Designing a minibinder against the flagellar assembly factor FliW

Target, FliW from Desulfovibrionales: MDQTEQKKVDTRLGQFILEEDKSIHFPRGLIGMERFKEFALLQIKPDSPFLLLQSLDDSRLGLLVADPFSFIREFEVRLSSVEENVLQVEDKKDLAIMVTVSIPSGNPESATLNLSGPIVINSKKKLGLQSVQAEPGTRSRVLLSELKSVPDHSDITHL

Starting binder: RIYKSENGKFVELDLEDFRKLGRKKVKDPVKAAKEFIEELKKLLREEGYNPDKFNFDYRFYEKQ

The two are predicted to dock like this:
């Protein structure tokens, strides 16, 4: 039986109410931010493919993330057995994949996706990690301007 | 389930709602990024912050 508690969370964008079972724990933190282990995924604008992964440990800090499947037809994430154990994977259908987004100087014409370090979340366990994809050809800086007019795709949830 | 702040600015996103995002193609990715950044700046201004004092790279944070 899950116990649901709510707490008020302050951010630089305002306050929101967080149910306890909606926080996401990153046991190893994120690359370059390993001490930050608790996050919430925020929808800033309805129908946007972009989201904010907000630190619950520091109101000043978040990551710009996006659903890669809103932009690209083919994207595959491979997890090691260690990563699967960290995520406590029981069913790959429980996994959600995000990529980080860079918008240098706030200029959307220069925006890029990082496909080489996807963030993977076990939605059932509320556990996340950032995985380094070492496959040849995996790109770390994909310009959004080069992705215009992407065709519809089927839901790609296999890893 | 989606939770909104008291003023309706943003919500916590469920995984199921996130998976639905990938089923809708983005016709103009740069325009979508522009709209997202402008919404972030709007929210910052509504909270009394100067958006020019914020970094919008992969880390969103207030610059020193």
């Amino acid at each position: 039986m899950d116990q649901t508690e709510q707490k008020k969370v302050d951010t630089r964008l305002g306050q929101f109410i967080l149910e306890e079972d909606k926080s996401i724990h990153f046991p190893r933190g994120l690359i370059g931010m390993e001490r930050f282990k608790e996050f919430a995924l925020l929808q800033i604008k309805p129908d946007s493919p972009f989201l904010l992964l907000q630190s619950l440990d520091d109101s000043r800090l978040g990551l710009l993330v996006a659903d890669p499947f809103s932009f690209i037809r083919e994207f595959e994430v491979r997890l090691s057995s260690v990563e699967e154990n960290v995520l406590q994977v029981e069913d790959k259908k429980d996994l959600a994949i995000m990529v980080t987004v860079s918008i240098p100087s706030g200029n959307p014409e220069s925006a890029t996706l990082n496909l080489s370090g996807p963030i993977v979340i076990n939605s059932k366990k509320k556990l996340g990690l950032q995985s380094v994809q070492a496959e040849p050809g995996t790109r770390s800086r994909v310009l959004l301007s080069e992705l215009k007019s992407v065709p519809d795709h089927s839901d790609i949830t296999h890893l | 389930r989606i939770y909104k702040s008291e003023n309706g600015k943003f919500v916590e996103l469920d995984l199921e709602d996130f998976r639905k995002l990938g089923r809708k193609k983005v016709k103009d990715p740069v325009k979508a990024a522009k709209e997202f950044i402008e919404e972030l700046k709007k929210l910052l201004r509504e909270e009394g912050y100067n958006p020019d004092k914020f970094n919008f790279d992969y880390r969103f944070y207030e610059k020193q």

The site is broad. The binder's strand pairs with target Leu41 and Gln43, its first helix lies against target Leu51 and Met98, and its second helix covers target Leu13, Ile44, Phe50 and Pro108. Its tail runs past target Ile103, Leu64 and Arg12.

All structures and changes in binding described here come from computation, not experiment. Each step makes replacements in the baseline, the best binder so far.

Step 1. Q: Binder Arg1 forms a salt bridge with target Glu19, while Lys34 touches target Pro108, Ile37 target Ile103, and Glu47 target Leu13 and Gly14. What follows from Arg1 to His, Lys34 to Leu, Ile37 to Leu and Glu47 to Asp?

A: Predicted affinity holds steady, and the baseline stays. The salt bridge disappears, Leu37 shifts to target Gly106 and Pro108, and Asp47 hydrogen-bonds to the backbone of target Gly14. Gains may offset losses.

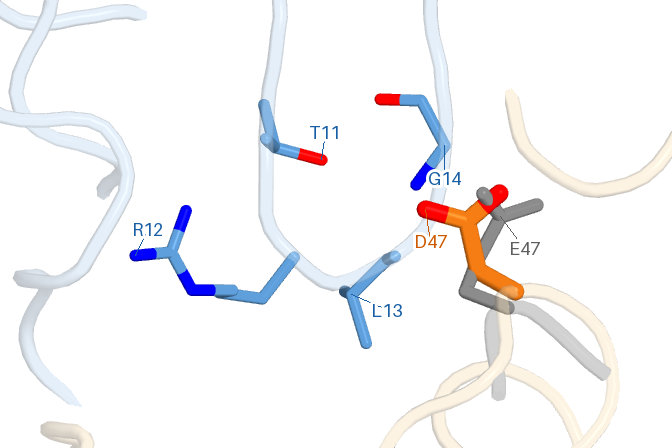
Glu47 to Asp beside target Leu13 and Gly14, with the old side chain gray, the new one orange and target residues blue. In every panel, a dashed line is a polar contact in that particular model; some don't hold up in repeat predictions, and the text doesn't count them.

Step 2. Q: Binder Glu39 rests against target Ile44 and Lys45. How does Glu39 to Ala fare?

A: It is predicted to be harmless, but is not kept. Alanine touches only target Lys45, suggesting that neither length nor negative charge is essential here.

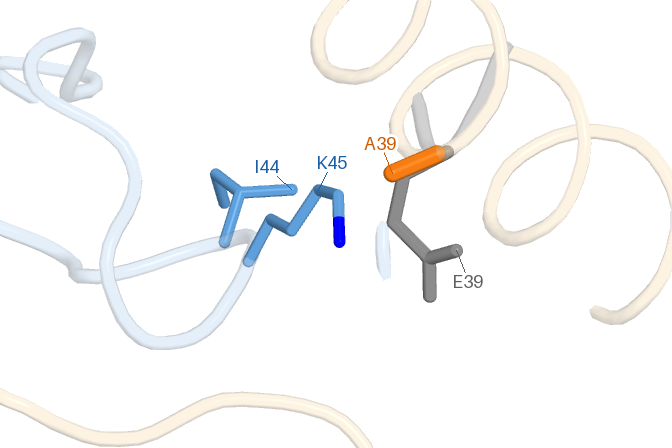
Glu39 to Ala beside target Ile44 and Lys45.

Step 3. Q: Binder Tyr3 hydrogen-bonds to target Glu19, and Phe10 nestles among target Leu13, Gly14, Phe16, Leu42 and Ile44. What do Tyr3 to Arg and Phe10 to Val do?

A: Predicted affinity hardly moves, so the baseline stands. Arg3 meets target Ile17, and Val10 retains target Phe16 and Leu42. A smaller hydrophobic group may suffice in this pocket.

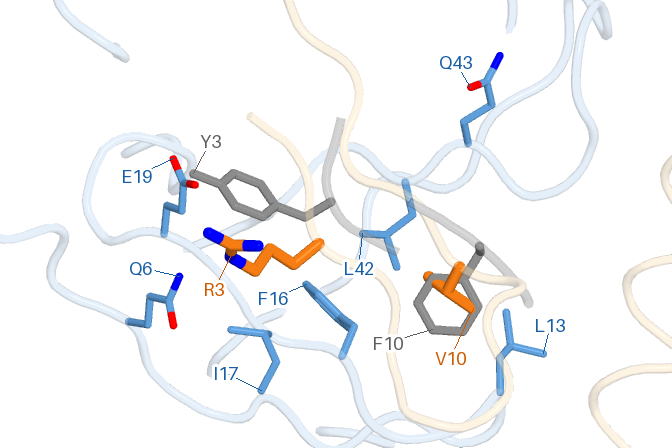
Phe10 to Val and Tyr3 to Arg near target Phe16, Ile17, Glu19 and Leu42.

Step 4. Q: Binder Glu12 lies against target Lys22. What happens with the charge reversal Glu12 to Arg?

A: The replacement is predicted to be harmless and is set aside. Arginine adds contact with target Leu18 and Leu42, perhaps balancing repulsion from target Lys22.

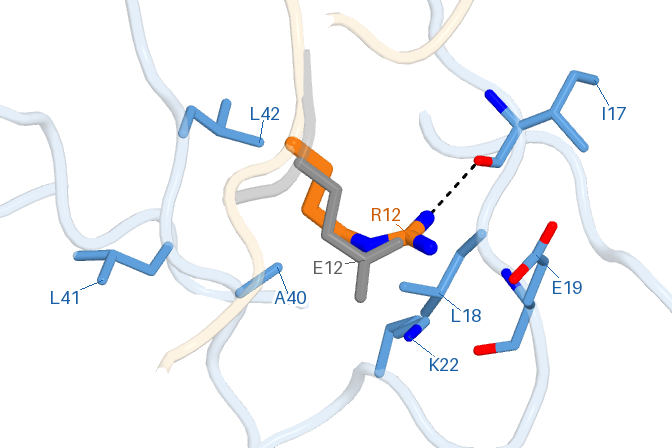
Glu12 to Arg near target Leu18, Lys22 and Leu42.

Step 5. Q: Binder Val11 pairs its backbone with target Gln43, and Glu47 touches target Leu13 and Gly14. What comes of Val11 to Ile with Glu47 to Tyr?

A: Predicted affinity is about the same, and neither is adopted. Ile11 loses steady contact, while Tyr47 extends to target Arg12, possibly compensating.

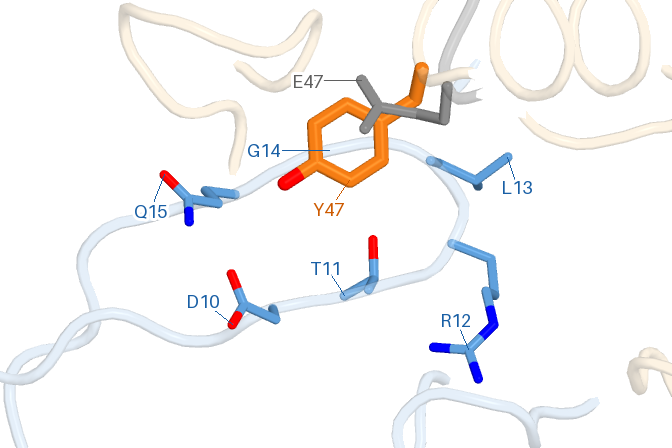
Glu47 to Tyr beside target Arg12, Leu13 and Gly14.

Step 6. Q: Binder Phe10, Val11 and Glu12 contact the target around Phe16, Gln43 and Lys22, and the Gly22 backbone bonds to target Asp67. What about Phe10 to Tyr, Val11 to Ser, Glu12 to Asp and Gly22 to Ser?

A: The set is predicted to be harmless, leaving the baseline in place. Binder positions 10 to 12 lose steady contact, and Ser22 only grazes the target. Binder Tyr49 gains a hydrogen bond to target Arg12, but the contacts do not readily explain such tolerance.

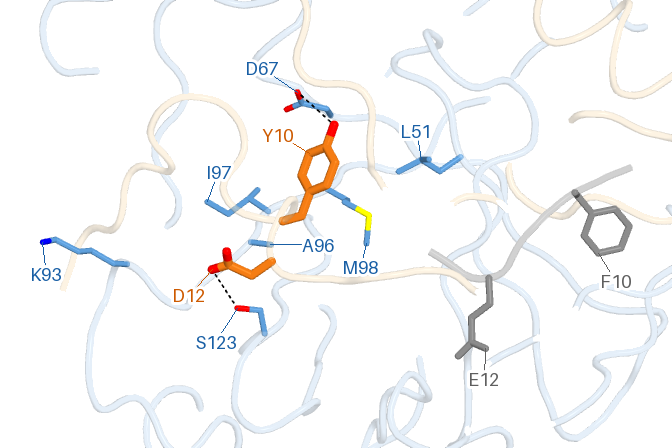
Phe10 to Tyr and Glu12 to Asp, with the old binder overlaid on the new pose, and target Leu51, Asp67 and Met98.

Step 7. Q: Binder Val11 both touches and pairs with target Gln43, and binder Leu43 touches target Leu13. What is the effect of Val11 to Ala and Leu43 to Ile?

A: Predicted affinity increases, and both enter the baseline. Ala11 keeps the backbone bond without the side-chain contact, and Ile43 stays on target Leu13. Elsewhere, binder Asn7 bonds to the backbone of target Leu13, and Tyr58 to that of target Val101. The binder may settle better, though neither replacement can be credited alone.

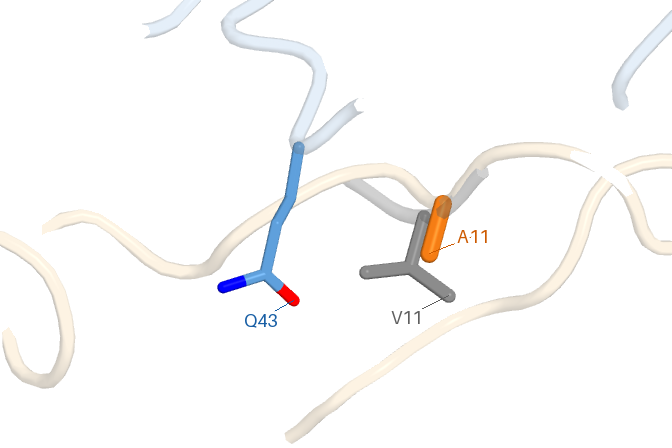
Val11 to Ala beside target Gln43.

Step 8. Q: Binder Leu21 touches target Asp67, while Tyr58 rests on target Leu63 and pairs with the backbones of target Leu64 and Val101. How do Leu21 to Tyr and Tyr58 to Arg fare?

A: They leave predicted affinity much as it was and are dropped. Both new residues merely brush the target, so the old contacts may be dispensable.

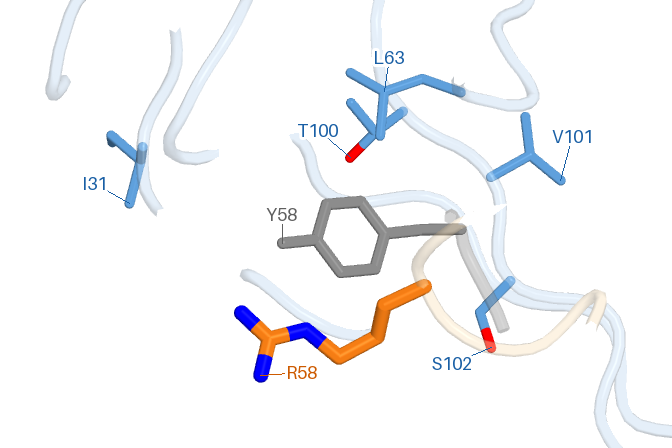
Tyr58 to Arg near target Leu63, Val101 and Ser102.

Step 9. Q: Binder Arg19 bonds to the backbone of target Lys93 and touches target Ala96; Pro29 sits against target Phe71, Leu144 and Leu147. What follows from Arg19 to Ser and Pro29 to Phe?

A: Predicted affinity decreases, so the baseline stays. Phe29 reaches further, to target Lys148 and Ser149, but Ser19 has no lasting partner. Serine may be too short, or proline may better suit the start of the helix.

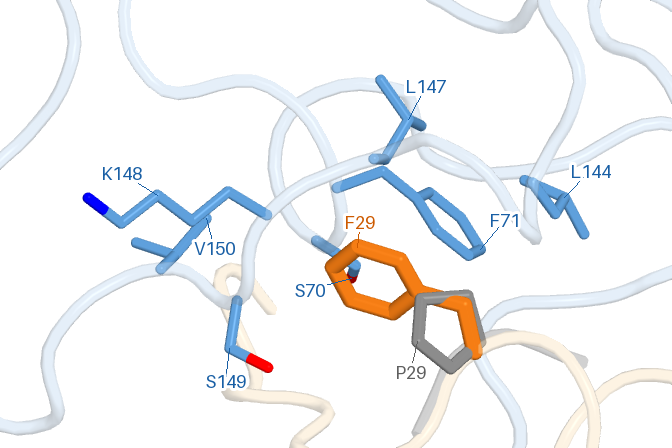
Pro29 to Phe near target Phe71, Leu144, Leu147 and Lys148.

Step 10. Q: Binder Phe10 and Glu12 both touch target Phe16, Ala32 meets target Pro49 and Phe50, and Glu62 forms a salt bridge with target Arg12. What do Phe10 to His, Glu12 to His, Ala32 to Met and Glu62 to Gln do?

A: This combination is predicted to be harmful and is discarded. His10 leaves the pocket, His12 touches target Leu18 and Lys22, Met32 keeps its partners, and Gln62 trades the salt bridge for a hydrogen bond. Losing the pocket was tolerated in step 6, so the lost charge or methionine's bulk may contribute.

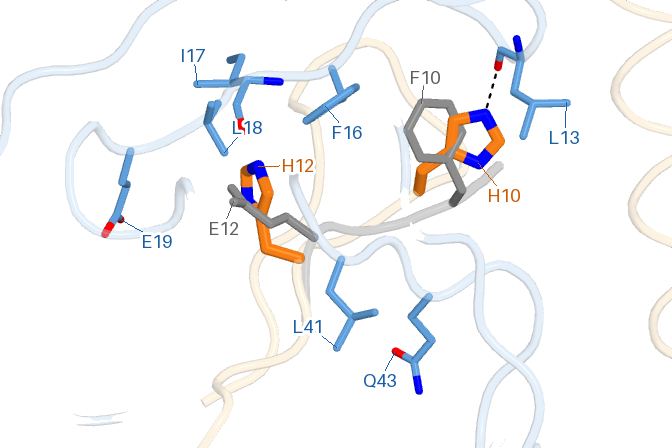
Phe10 to His and Glu12 to His near target Leu13, Phe16 and Leu18.

Step 11. Q: In the binder's tail, Arg59 lies against target Met33 and Leu63. What happens with Arg59 to Pro?

A: Proline is predicted to be helpful and is carried forward. It touches target Met33 and Leu61, while binder Tyr58 gives up its backbone pairing and bonds to the backbone of target Ile31. Proline probably stiffens the loop, and may suit these nonpolar neighbours better than a charged group.

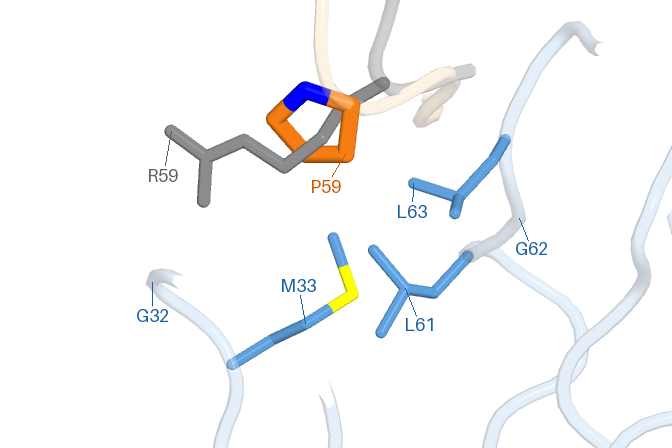
Arg59 to Pro near target Met33, Leu61 and Leu63.

Step 12. Q: Binder Tyr3 now only skims target Glu19, while Phe56 pairs with target Ile103 and leans on it and Gly106. What comes of Tyr3 to Gln and Phe56 to Tyr?

A: Together they increase predicted affinity and join the baseline. Gln3 hydrogen-bonds to target Glu19, and Tyr56 preserves the old contacts. The new bond may help, but the two effects are not separated.

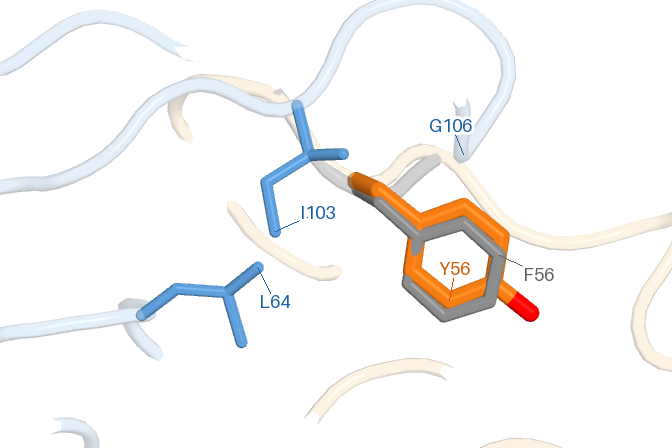
Phe56 to Tyr beside target Leu64, Ile103 and Gly106.

Step 13. Q: Binder Glu12 touches target Phe16 and Lys22, Lys24 grazes target Ser70, Lys34 meets target Pro108, and Tyr58 contacts target Ile31, Leu63, Thr100 and Gln130. What about Glu12 to Ile, Lys24 to Arg, Lys34 to Arg and Tyr58 to Glu?

A: Predicted affinity increases, and all four are kept. Ile12 adds hydrophobic contact with target Leu42, Arg34 forms a salt bridge with target Glu109, and Glu58 hydrogen-bonds to target Thr100. Arg24 remains peripheral. Any of the new contacts could contribute.

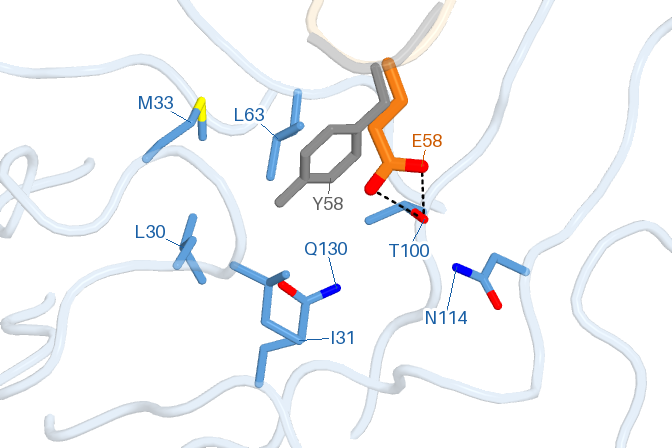
Tyr58 to Glu near target Ile31, Leu63, Thr100 and Gln130.

Step 14. Q: Binder Arg1 engages target Glu19 and Lys22, and Val26 lies on target Pro49, Ser70 and Phe71. What is the effect of Arg1 to Glu and Val26 to Ile?

A: The pair is predicted to be harmless, and the baseline stands. Glu1 disengages, while Ile26 keeps the backbone bond to target Ser70 and most of the packing. As in step 1, the terminal salt bridge seems expendable.

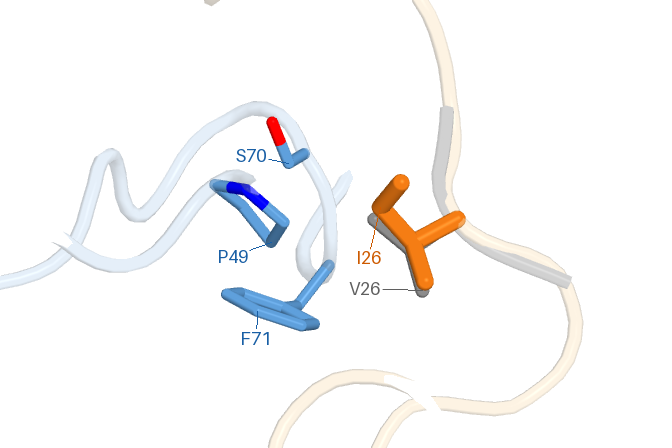
Val26 to Ile beside target Pro49, Ser70 and Phe71.

Step 15. Q: Binder Ala11 pairs with target Gln43, and Phe60 rests on target Leu52, Gly62 and Leu64. How do Ala11 to Ile and Phe60 to Ile fare?

A: Neither is kept, because predicted affinity decreases. Both retain their backbone bonds, but Ile60 no longer reaches target Leu52. Losing the ring may be costly, or renewed bulk at position 11 may undo part of step 7.

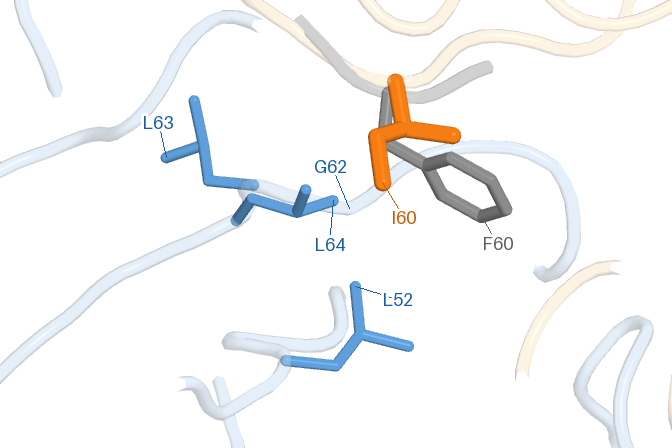
Phe60 to Ile near target Leu52, Gly62 and Leu64.

Step 16. Q: Binder Arg1 forms its salt bridge with target Glu19, and Phe54 lies against target Arg12. What follows from Arg1 to Met and Phe54 to Ile?

A: The pair is predicted to be harmful and is rejected. Met1 loses steady contact, while Ile54 still touches target Arg12. Since losing Arg1 was tolerated before, the likelier cause is removing an aromatic face that suits arginine's positive charge, though this is not isolated.

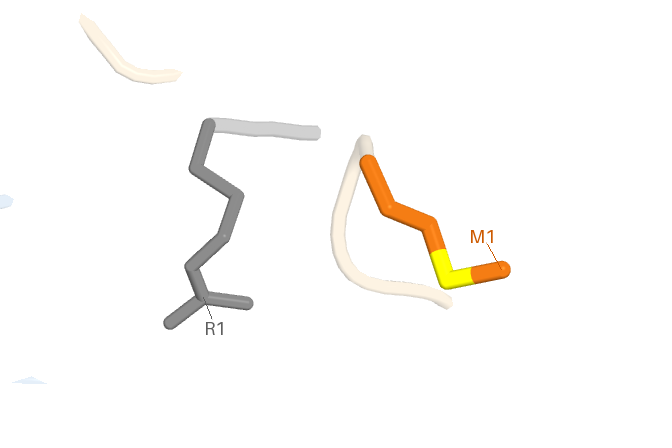
Arg1 to Met, with the old binder overlaid on the new pose and no target residue close enough to draw.

The best design combines steps 7, 11, 12 and 13, and its predicted affinity is far higher than at the start, with a confidently modelled interface.

Final binder: RIQKSENGKFAILDLEDFRKLGRRKVKDPVKAAREFIEELKKILREEGYNPDKFNYDEPFYEKQ

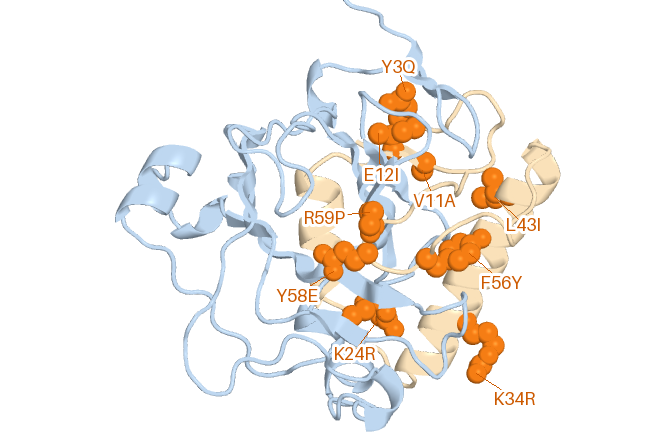
The final complex, with the target pale blue, the binder pale orange and side chains that differ from the start as orange spheres.

The predictions favor a broad hydrophobic interface secured by backbone pairing with target Leu41, Gln43, Gly62, Ser70 and Ile103. Binder Leu13, Phe18 and Phe36 gather around target Leu51, although none was varied. In the binder's tail, the clearest preference is proline at 59, the only gain traced to a single replacement. Grouped replacements suggest keeping aromatic rings at 54, 56 and 60, and an acid at 62 facing target Arg12.

With the same caution, the predictions favor a binder with polar Gln3, small Ala11, hydrophobic Ile12 and Ile43, Arg34 opposite target Glu109, and Glu58 beside target Thr100. Binder positions 1, 39 and 47 appear tolerant. The changes to avoid are those found in sets that lower predicted affinity, notably isoleucine at 54 or 60, a short side chain at 19, bulk at 29 or 32, histidine at 10 or 12, and loss of charge at 62.